# Designing a minibinder for an archaeal PqqD family protein

Target, a PqqD family protein from Archaea: MLIPDDKIPVRLPVKWYFDDNIPNIIIIEYEKKFSKIESFLSKLLKSPTSVKRTLDVMNSRLWFLMDGNNNFSDIIDMMESEFKEDIIPSKQRITTSIMNFIELRLVTLLTKSEELCWSIEPFKIPNS

Starting binder: PTRKERILQEFFRLLREEKQAHEAKLDAFVANGGHPEDAENRKNMFEQDAAQYFEALQEYLAQQ

All structures and binding effects here are computed predictions, not measurements.

## Helix 2 and its neighbours

How would Glu18Thr + Tyr53Asn change the binder's engagement with the target?

Prediction: It weakens engagement. On binder helix 1, Thr18 still touches the target's Ile37 but lacks Glu18's hydrogen bond to the Lys36 backbone. On helix 2, the smaller Asn53 keeps the target's Ile37 and Leu41 but no longer reaches Glu38, Thr49 or Val51. Either shortening could be responsible.

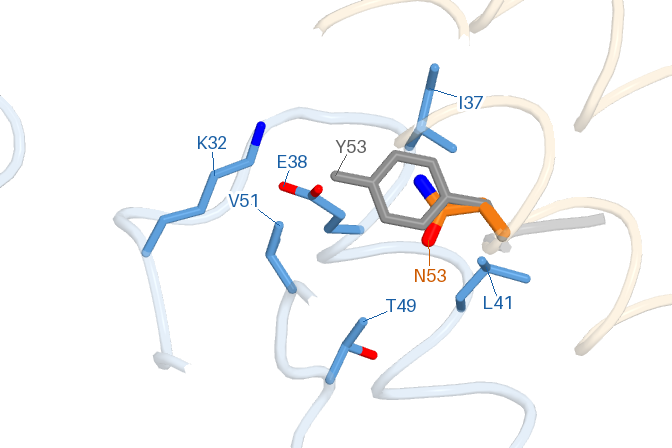
Tyr53Asn near the target's Ile37, Glu38, Leu41 and Val51, with the old side chain gray, the new one orange and target residues blue. Dashes in these pictures mark polar contacts in a single prediction; some don't hold up in repeat predictions, and the text doesn't count them.

Is Glu37Gln + Gln52Ser an upgrade?

Prediction: Yes, an upgrade. On helix 2, neutral Gln37 gives up a salt bridge to the target's Arg93, while Ser52 retains contact with the target's Val51 and a hydrogen bond to its Lys52 backbone. Binder Gln48 gains packing against the target's Thr54, though binder Tyr53 loses its hydrogen bond. These contacts do not clearly explain the gain. Both substitutions enter the baseline, the design that later steps build on.

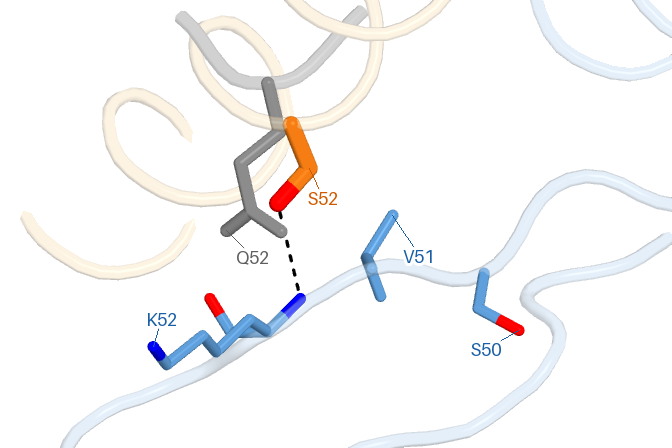
Gln52Ser beside the target's Ser50, Val51 and Lys52.

After Gln48Asn + Asp49Phe, how well does this binder bind?

Prediction: Probably far less well than before. In the baseline, Gln48 on helix 2 hydrogen-bonds to the target's Thr54 backbone, and Asp49 pairs with its Lys32 and Arg53. Asparagine has less reach and phenylalanine has no charge, so both attachments may suffer. The variant cannot be placed reliably, leaving its contacts unknown.

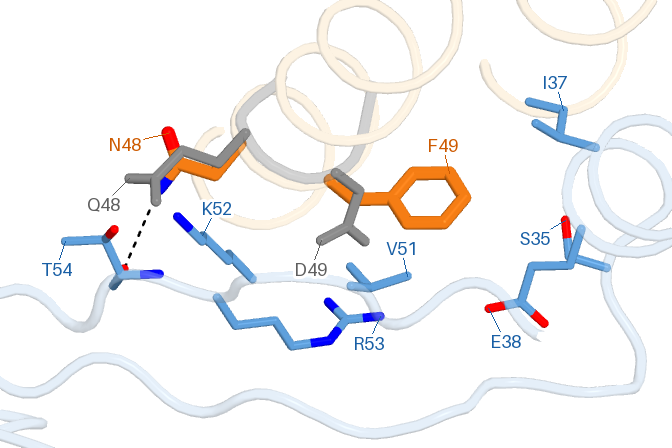
Asp49Phe and Gln48Asn near the target's Val51, Lys52, Arg53 and Thr54.

## The connecting loop and flanking helices

Could Phe29Ala + His35Glu cost the binder some of its grip on the target?

Prediction: Yes, the grip loosens greatly. Ala29 on helix 1 cannot maintain Phe29's contact with the target's Thr96. In the loop, His35 lay against the target's Arg93, whereas Glu35 only grazes Gln92. Binder Lys25, Gly33 and Asp38 also lose polar links, which suggests this end shifts, despite a new salt bridge from binder Arg42 to the target's Glu103.

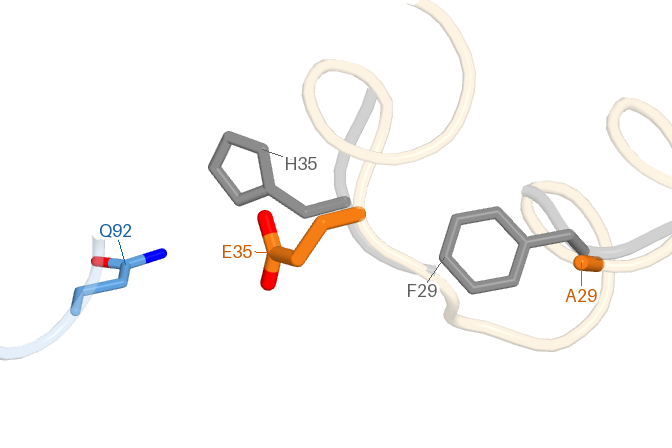
His35Glu and Phe29Ala with the target's Gln92, the old binder superimposed on the new pose.

How does predicted affinity change with Phe11Met + Met45Glu?

Prediction: Affinity falls. Met11 on helix 1 touches the target's Ile37 and Leu41, as Phe11 did, although a flexible chain may fill the space less well than a ring. Glu45 on helix 2 keeps methionine's contact with the target's Arg53 and adds a salt bridge, and binder Tyr53 regains its hydrogen bond. The contacts alone do not account for the decline.

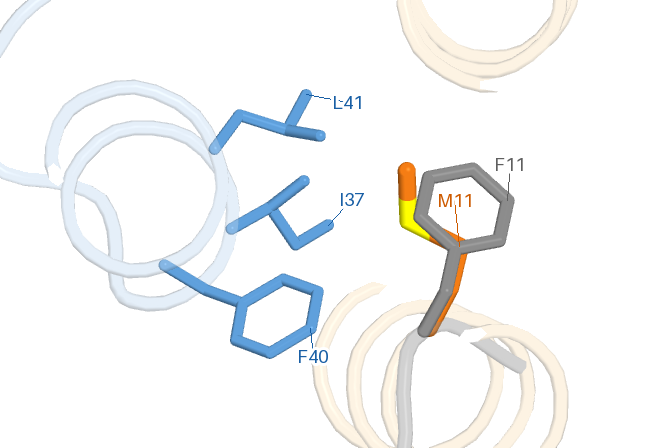
Phe11Met beside the target's Ile37, Phe40 and Leu41.

In which direction does Phe29Tyr + Met45Glu shift affinity for the target?

Prediction: Downward; affinity likely drops. Tyr29, with its added hydroxyl, only brushes the target's Thr96, where Phe29 sat snugly. Glu45 again pairs with the target's Arg53. A salt bridge must repay the cost of stripping water from its charges, and this one may not, though Glu45 is never tested alone.

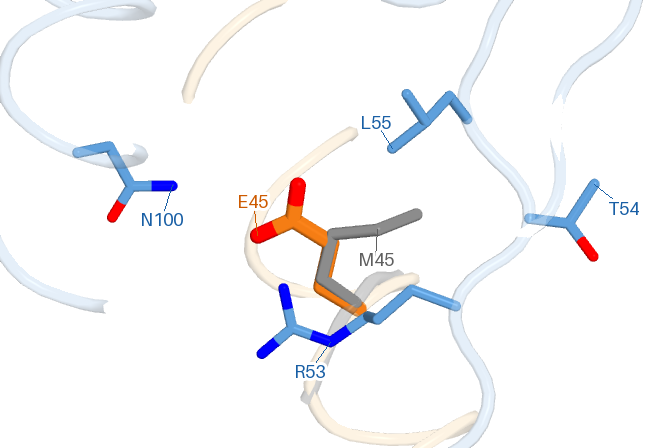
Met45Glu near the target's Arg53, Thr54, Leu55 and Asn100.

## Along helix 2

How would Arg42Met + Tyr53Glu change the binder's engagement with the target?

Prediction: It strengthens engagement. On helix 2, Met42 keeps little of Arg42's contact with the target's Asn100. Glu53 gives up tyrosine's contacts with the target's Glu38 and Thr49, but still lies against Ile37, Leu41 and Val51 and forms a salt bridge with Lys32. Binder Asp38 also gains packing against the target's Arg93. Glutamate's mix of reach and charge is a plausible cause, though the pair shares the credit. Both join the baseline.

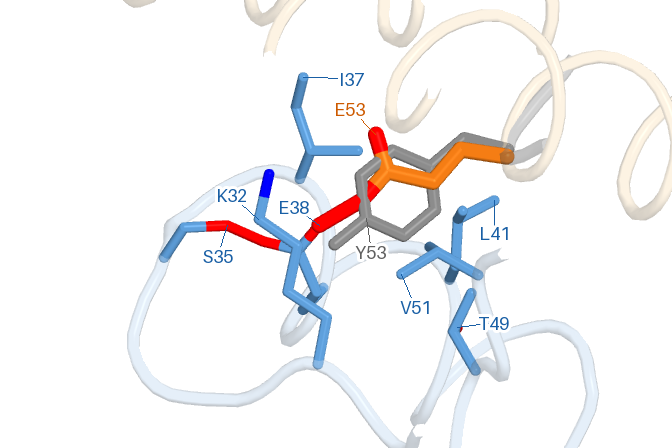
Tyr53Glu among the target's Lys32, Ile37, Leu41 and Val51.

Is Phe29Leu + Tyr60Trp an upgrade?

Prediction: No, a downgrade. Leu29 still meets the target's Thr96, and Trp60, near the end of helix 2, covers the target's Leu44 and Leu45 as tyrosine did. With the partners unchanged, the contacts offer no explanation; side-chain shape may matter.

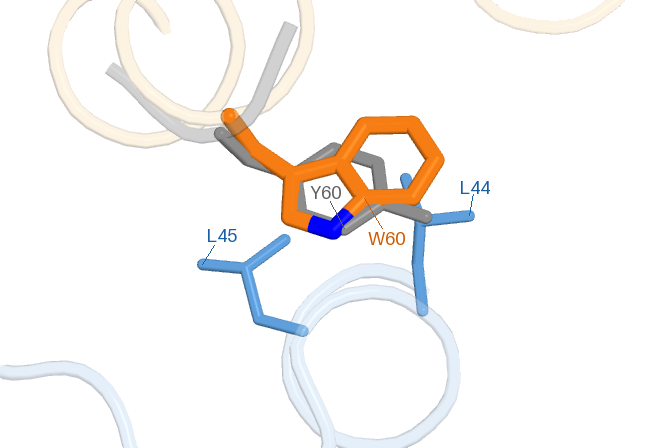
Tyr60Trp against the target's Leu44 and Leu45.

After Met45Glu + Asp49Phe, how well does this binder bind?

Prediction: Probably much less well than before. Binder Asp49 bridged the target's Lys32 and Arg53 and hydrogen-bonded to Tyr30. Phe49 abandons these for the target's Phe34 and Ile37, while Glu45 hardly reaches Arg53. Binder Gln48 also lets go of the target's Thr54. Both steps containing Asp49Phe fare badly, suggesting that this basic patch needs an acidic partner.

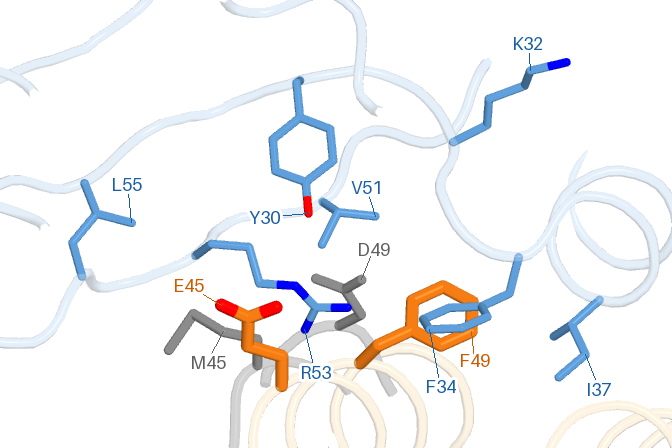
Asp49Phe and Met45Glu near the target's Tyr30, Lys32, Phe34, Ile37 and Arg53.

Could Asp38Tyr + Tyr60Ala cost the binder some of its grip on the target?

Prediction: Yes, the grip loosens sharply. No dependable pose emerges. Tyr38 lacks the charge that paired Asp38 with the target's Arg93, and Ala60 offers little to cover its Leu44 and Leu45, so both ends of helix 2 may lose support.

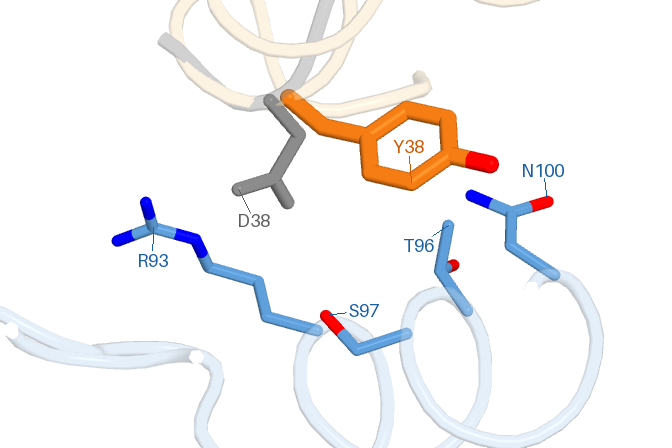
Asp38Tyr near the target's Arg93, Thr96 and Asn100, with the variant superimposed on the earlier design's pose.

## Around the target's Ile37 and Arg93

How does predicted affinity change with Leu14Asp + Glu53Asp?

Prediction: Affinity falls steeply. On helix 1, Asp14 gains a salt bridge to the target's Lys36 but loses leucine's nonpolar contacts with Ile37 and Phe40. The shorter Asp53 loses the target's Lys32 and Val51 and sits near its Glu38, where like charges probably repel.

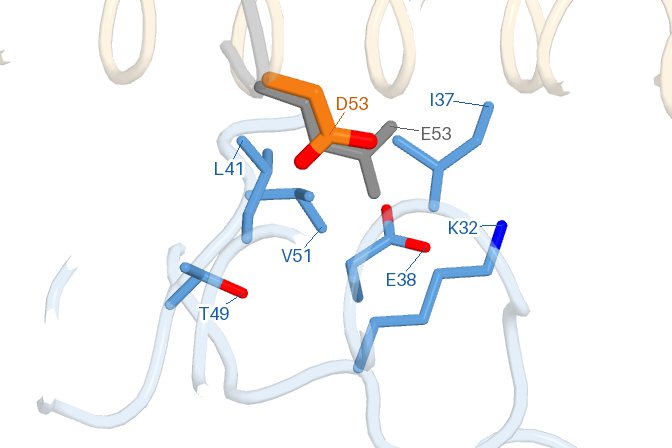
Glu53Asp near the target's Lys32, Glu38 and Val51.

In which direction does Leu14Met + Asp38Trp shift affinity for the target?

Prediction: Downward; affinity likely drops a long way. The variant's placement is too uncertain to read contacts from. Met14 stays nonpolar but may fit the target's Lys36, Ile37 and Phe40 differently from leucine. Trp38, like Tyr38 earlier, puts a bulky neutral ring where aspartate paired with the target's Arg93.

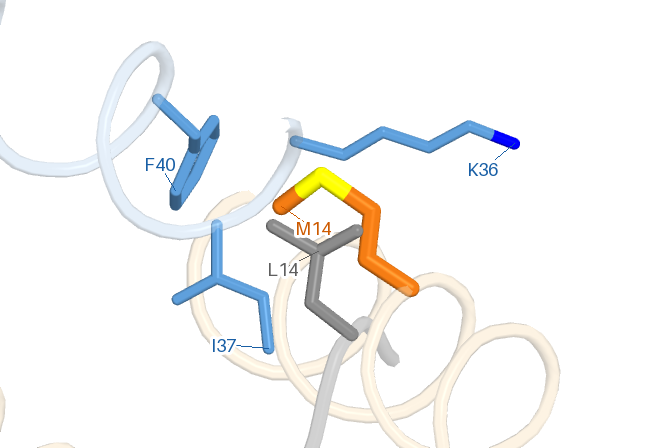
Leu14Met beside the target's Lys36, Ile37 and Phe40.

How would Leu14Val + Ser52Tyr change the binder's engagement with the target?

Prediction: It weakens engagement greatly. The shorter Val14 no longer reaches the target's Phe40. Binder Phe11 picks up that contact, but binder Ile7 loses it and Glu18 loses its hydrogen bonds to the target backbone. Tyr52 lies against the target's Val51 and Lys52 without serine's hydrogen bond. Both helices may be seated less well.

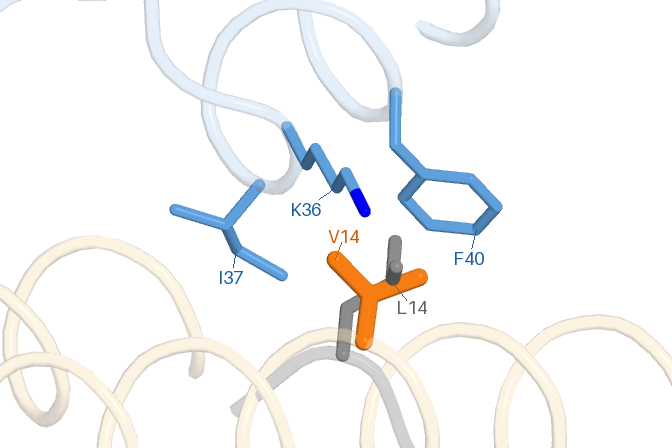
Leu14Val beside the target's Lys36, Ile37 and Phe40.

Is Glu53Asp + Tyr60Thr an upgrade?

Prediction: No, a large downgrade. This time Asp53 keeps the salt bridge to the target's Lys32, yet it again loses Val51 and approaches Glu38. The small Thr60 touches the target's Leu45 but not Leu44. Charge alone may be insufficient at binder position 53, though the lost ring at 60 could also explain the drop.

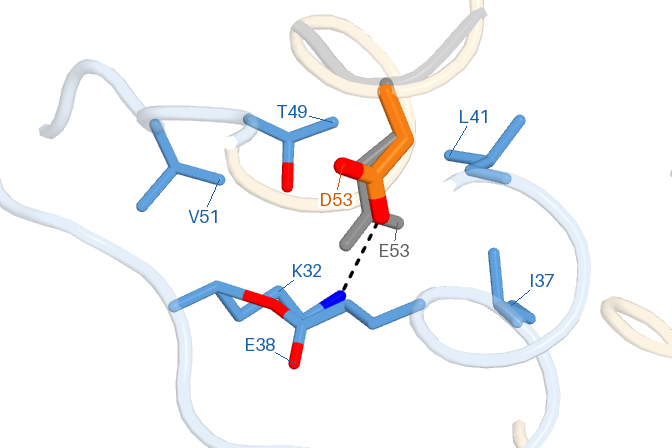
Glu53Asp among the target's Lys32, Ile37, Glu38 and Leu41.

After His35Asp + Gln48Arg, how well does this binder bind?

Prediction: Probably far less well than before. There is no trustworthy pose to inspect. Asp35 removes the loop histidine that rested on the target's Arg93. Arg48 replaces the glutamine bonded to the target's Thr54 backbone and may bring positive charge near its Arg53.

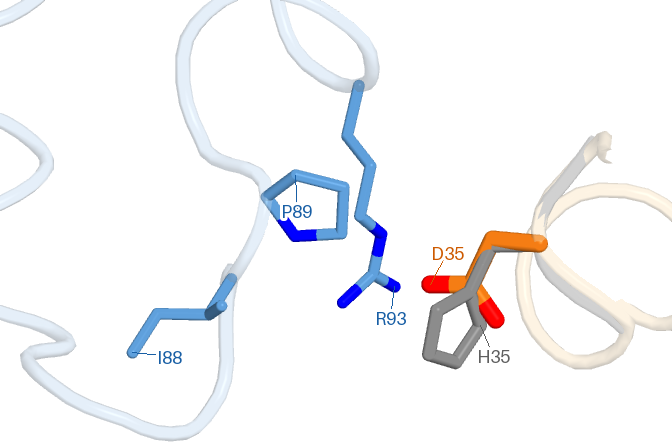
His35Asp near the target's Ile88, Pro89 and Arg93, with the variant superimposed on the earlier design's pose.

Could Glu18Lys + Glu53Leu cost the binder some of its grip on the target?

Prediction: Yes, the grip loosens. Binder Glu18 accepted hydrogen bonds from the backbone of the target's Lys36 and Ile37; Lys18 cannot, and merely grazes Ser35. Leu53 preserves contact with the target's Ile37, Leu41 and Val51 and adds Glu38, but cannot pair with Lys32. Either missing acid could matter.

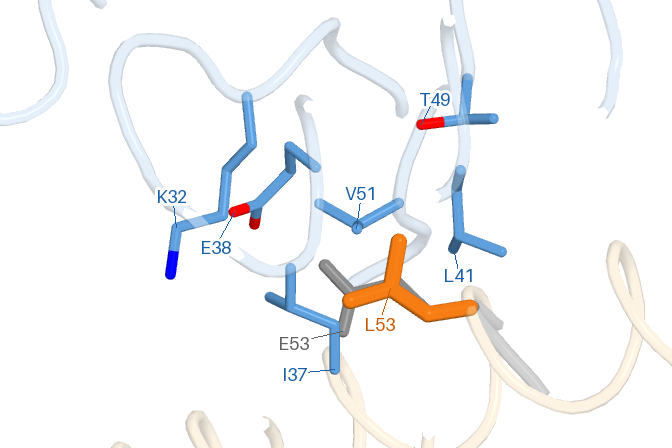
Glu53Leu among the target's Lys32, Ile37, Leu41 and Val51.

## What this target wants

The best design carries Glu37Gln + Arg42Met + Gln52Ser + Tyr53Glu. It is predicted to bind far better than the starting binder, and its modelled interface is confident.

Final binder: PTRKERILQEFFRLLREEKQAHEAKLDAFVANGGHPQDAENMKNMFEQDAASEFEALQEYLAQQ

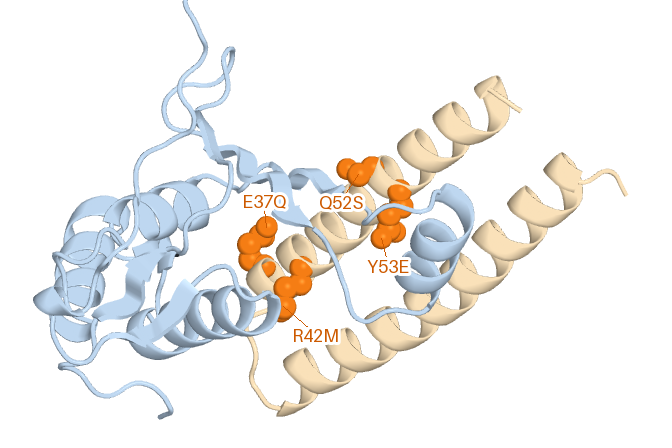
The final complex, with the target pale blue, the binder pale orange and side chains that differ from the start as orange spheres.

Because the substitutions came in pairs, preferences at single positions are inferences. The predictions favor nonpolar cover for the target's Ile37, Phe40, Leu41, Leu44 and Leu45, supplied chiefly by binder Phe11, Leu14 and Tyr60 with help from Ile7, Leu15 and Leu57. At the other end, they favor binder Phe29 against the target's Thr96 and His35 against its Arg93.

They also favor precisely placed acids: binder Asp49 between the target's Lys32 and Arg53, Asp38 at its Arg93, Glu18 at its Lys36–Ile37 backbone, and Glu53, long enough to reach both its Lys32 and Val51. Along the target's strand, they favor Gln48 and a small Ser52 for backbone hydrogen bonds, with Met45 against the target's Arg53.

The predictions argue against aromatic rings at binder positions 38 and 49, shorter side chains at 14 and 60, aspartate at 53, and acids at 35 or 45. An added salt bridge does not by itself make a better predicted binder.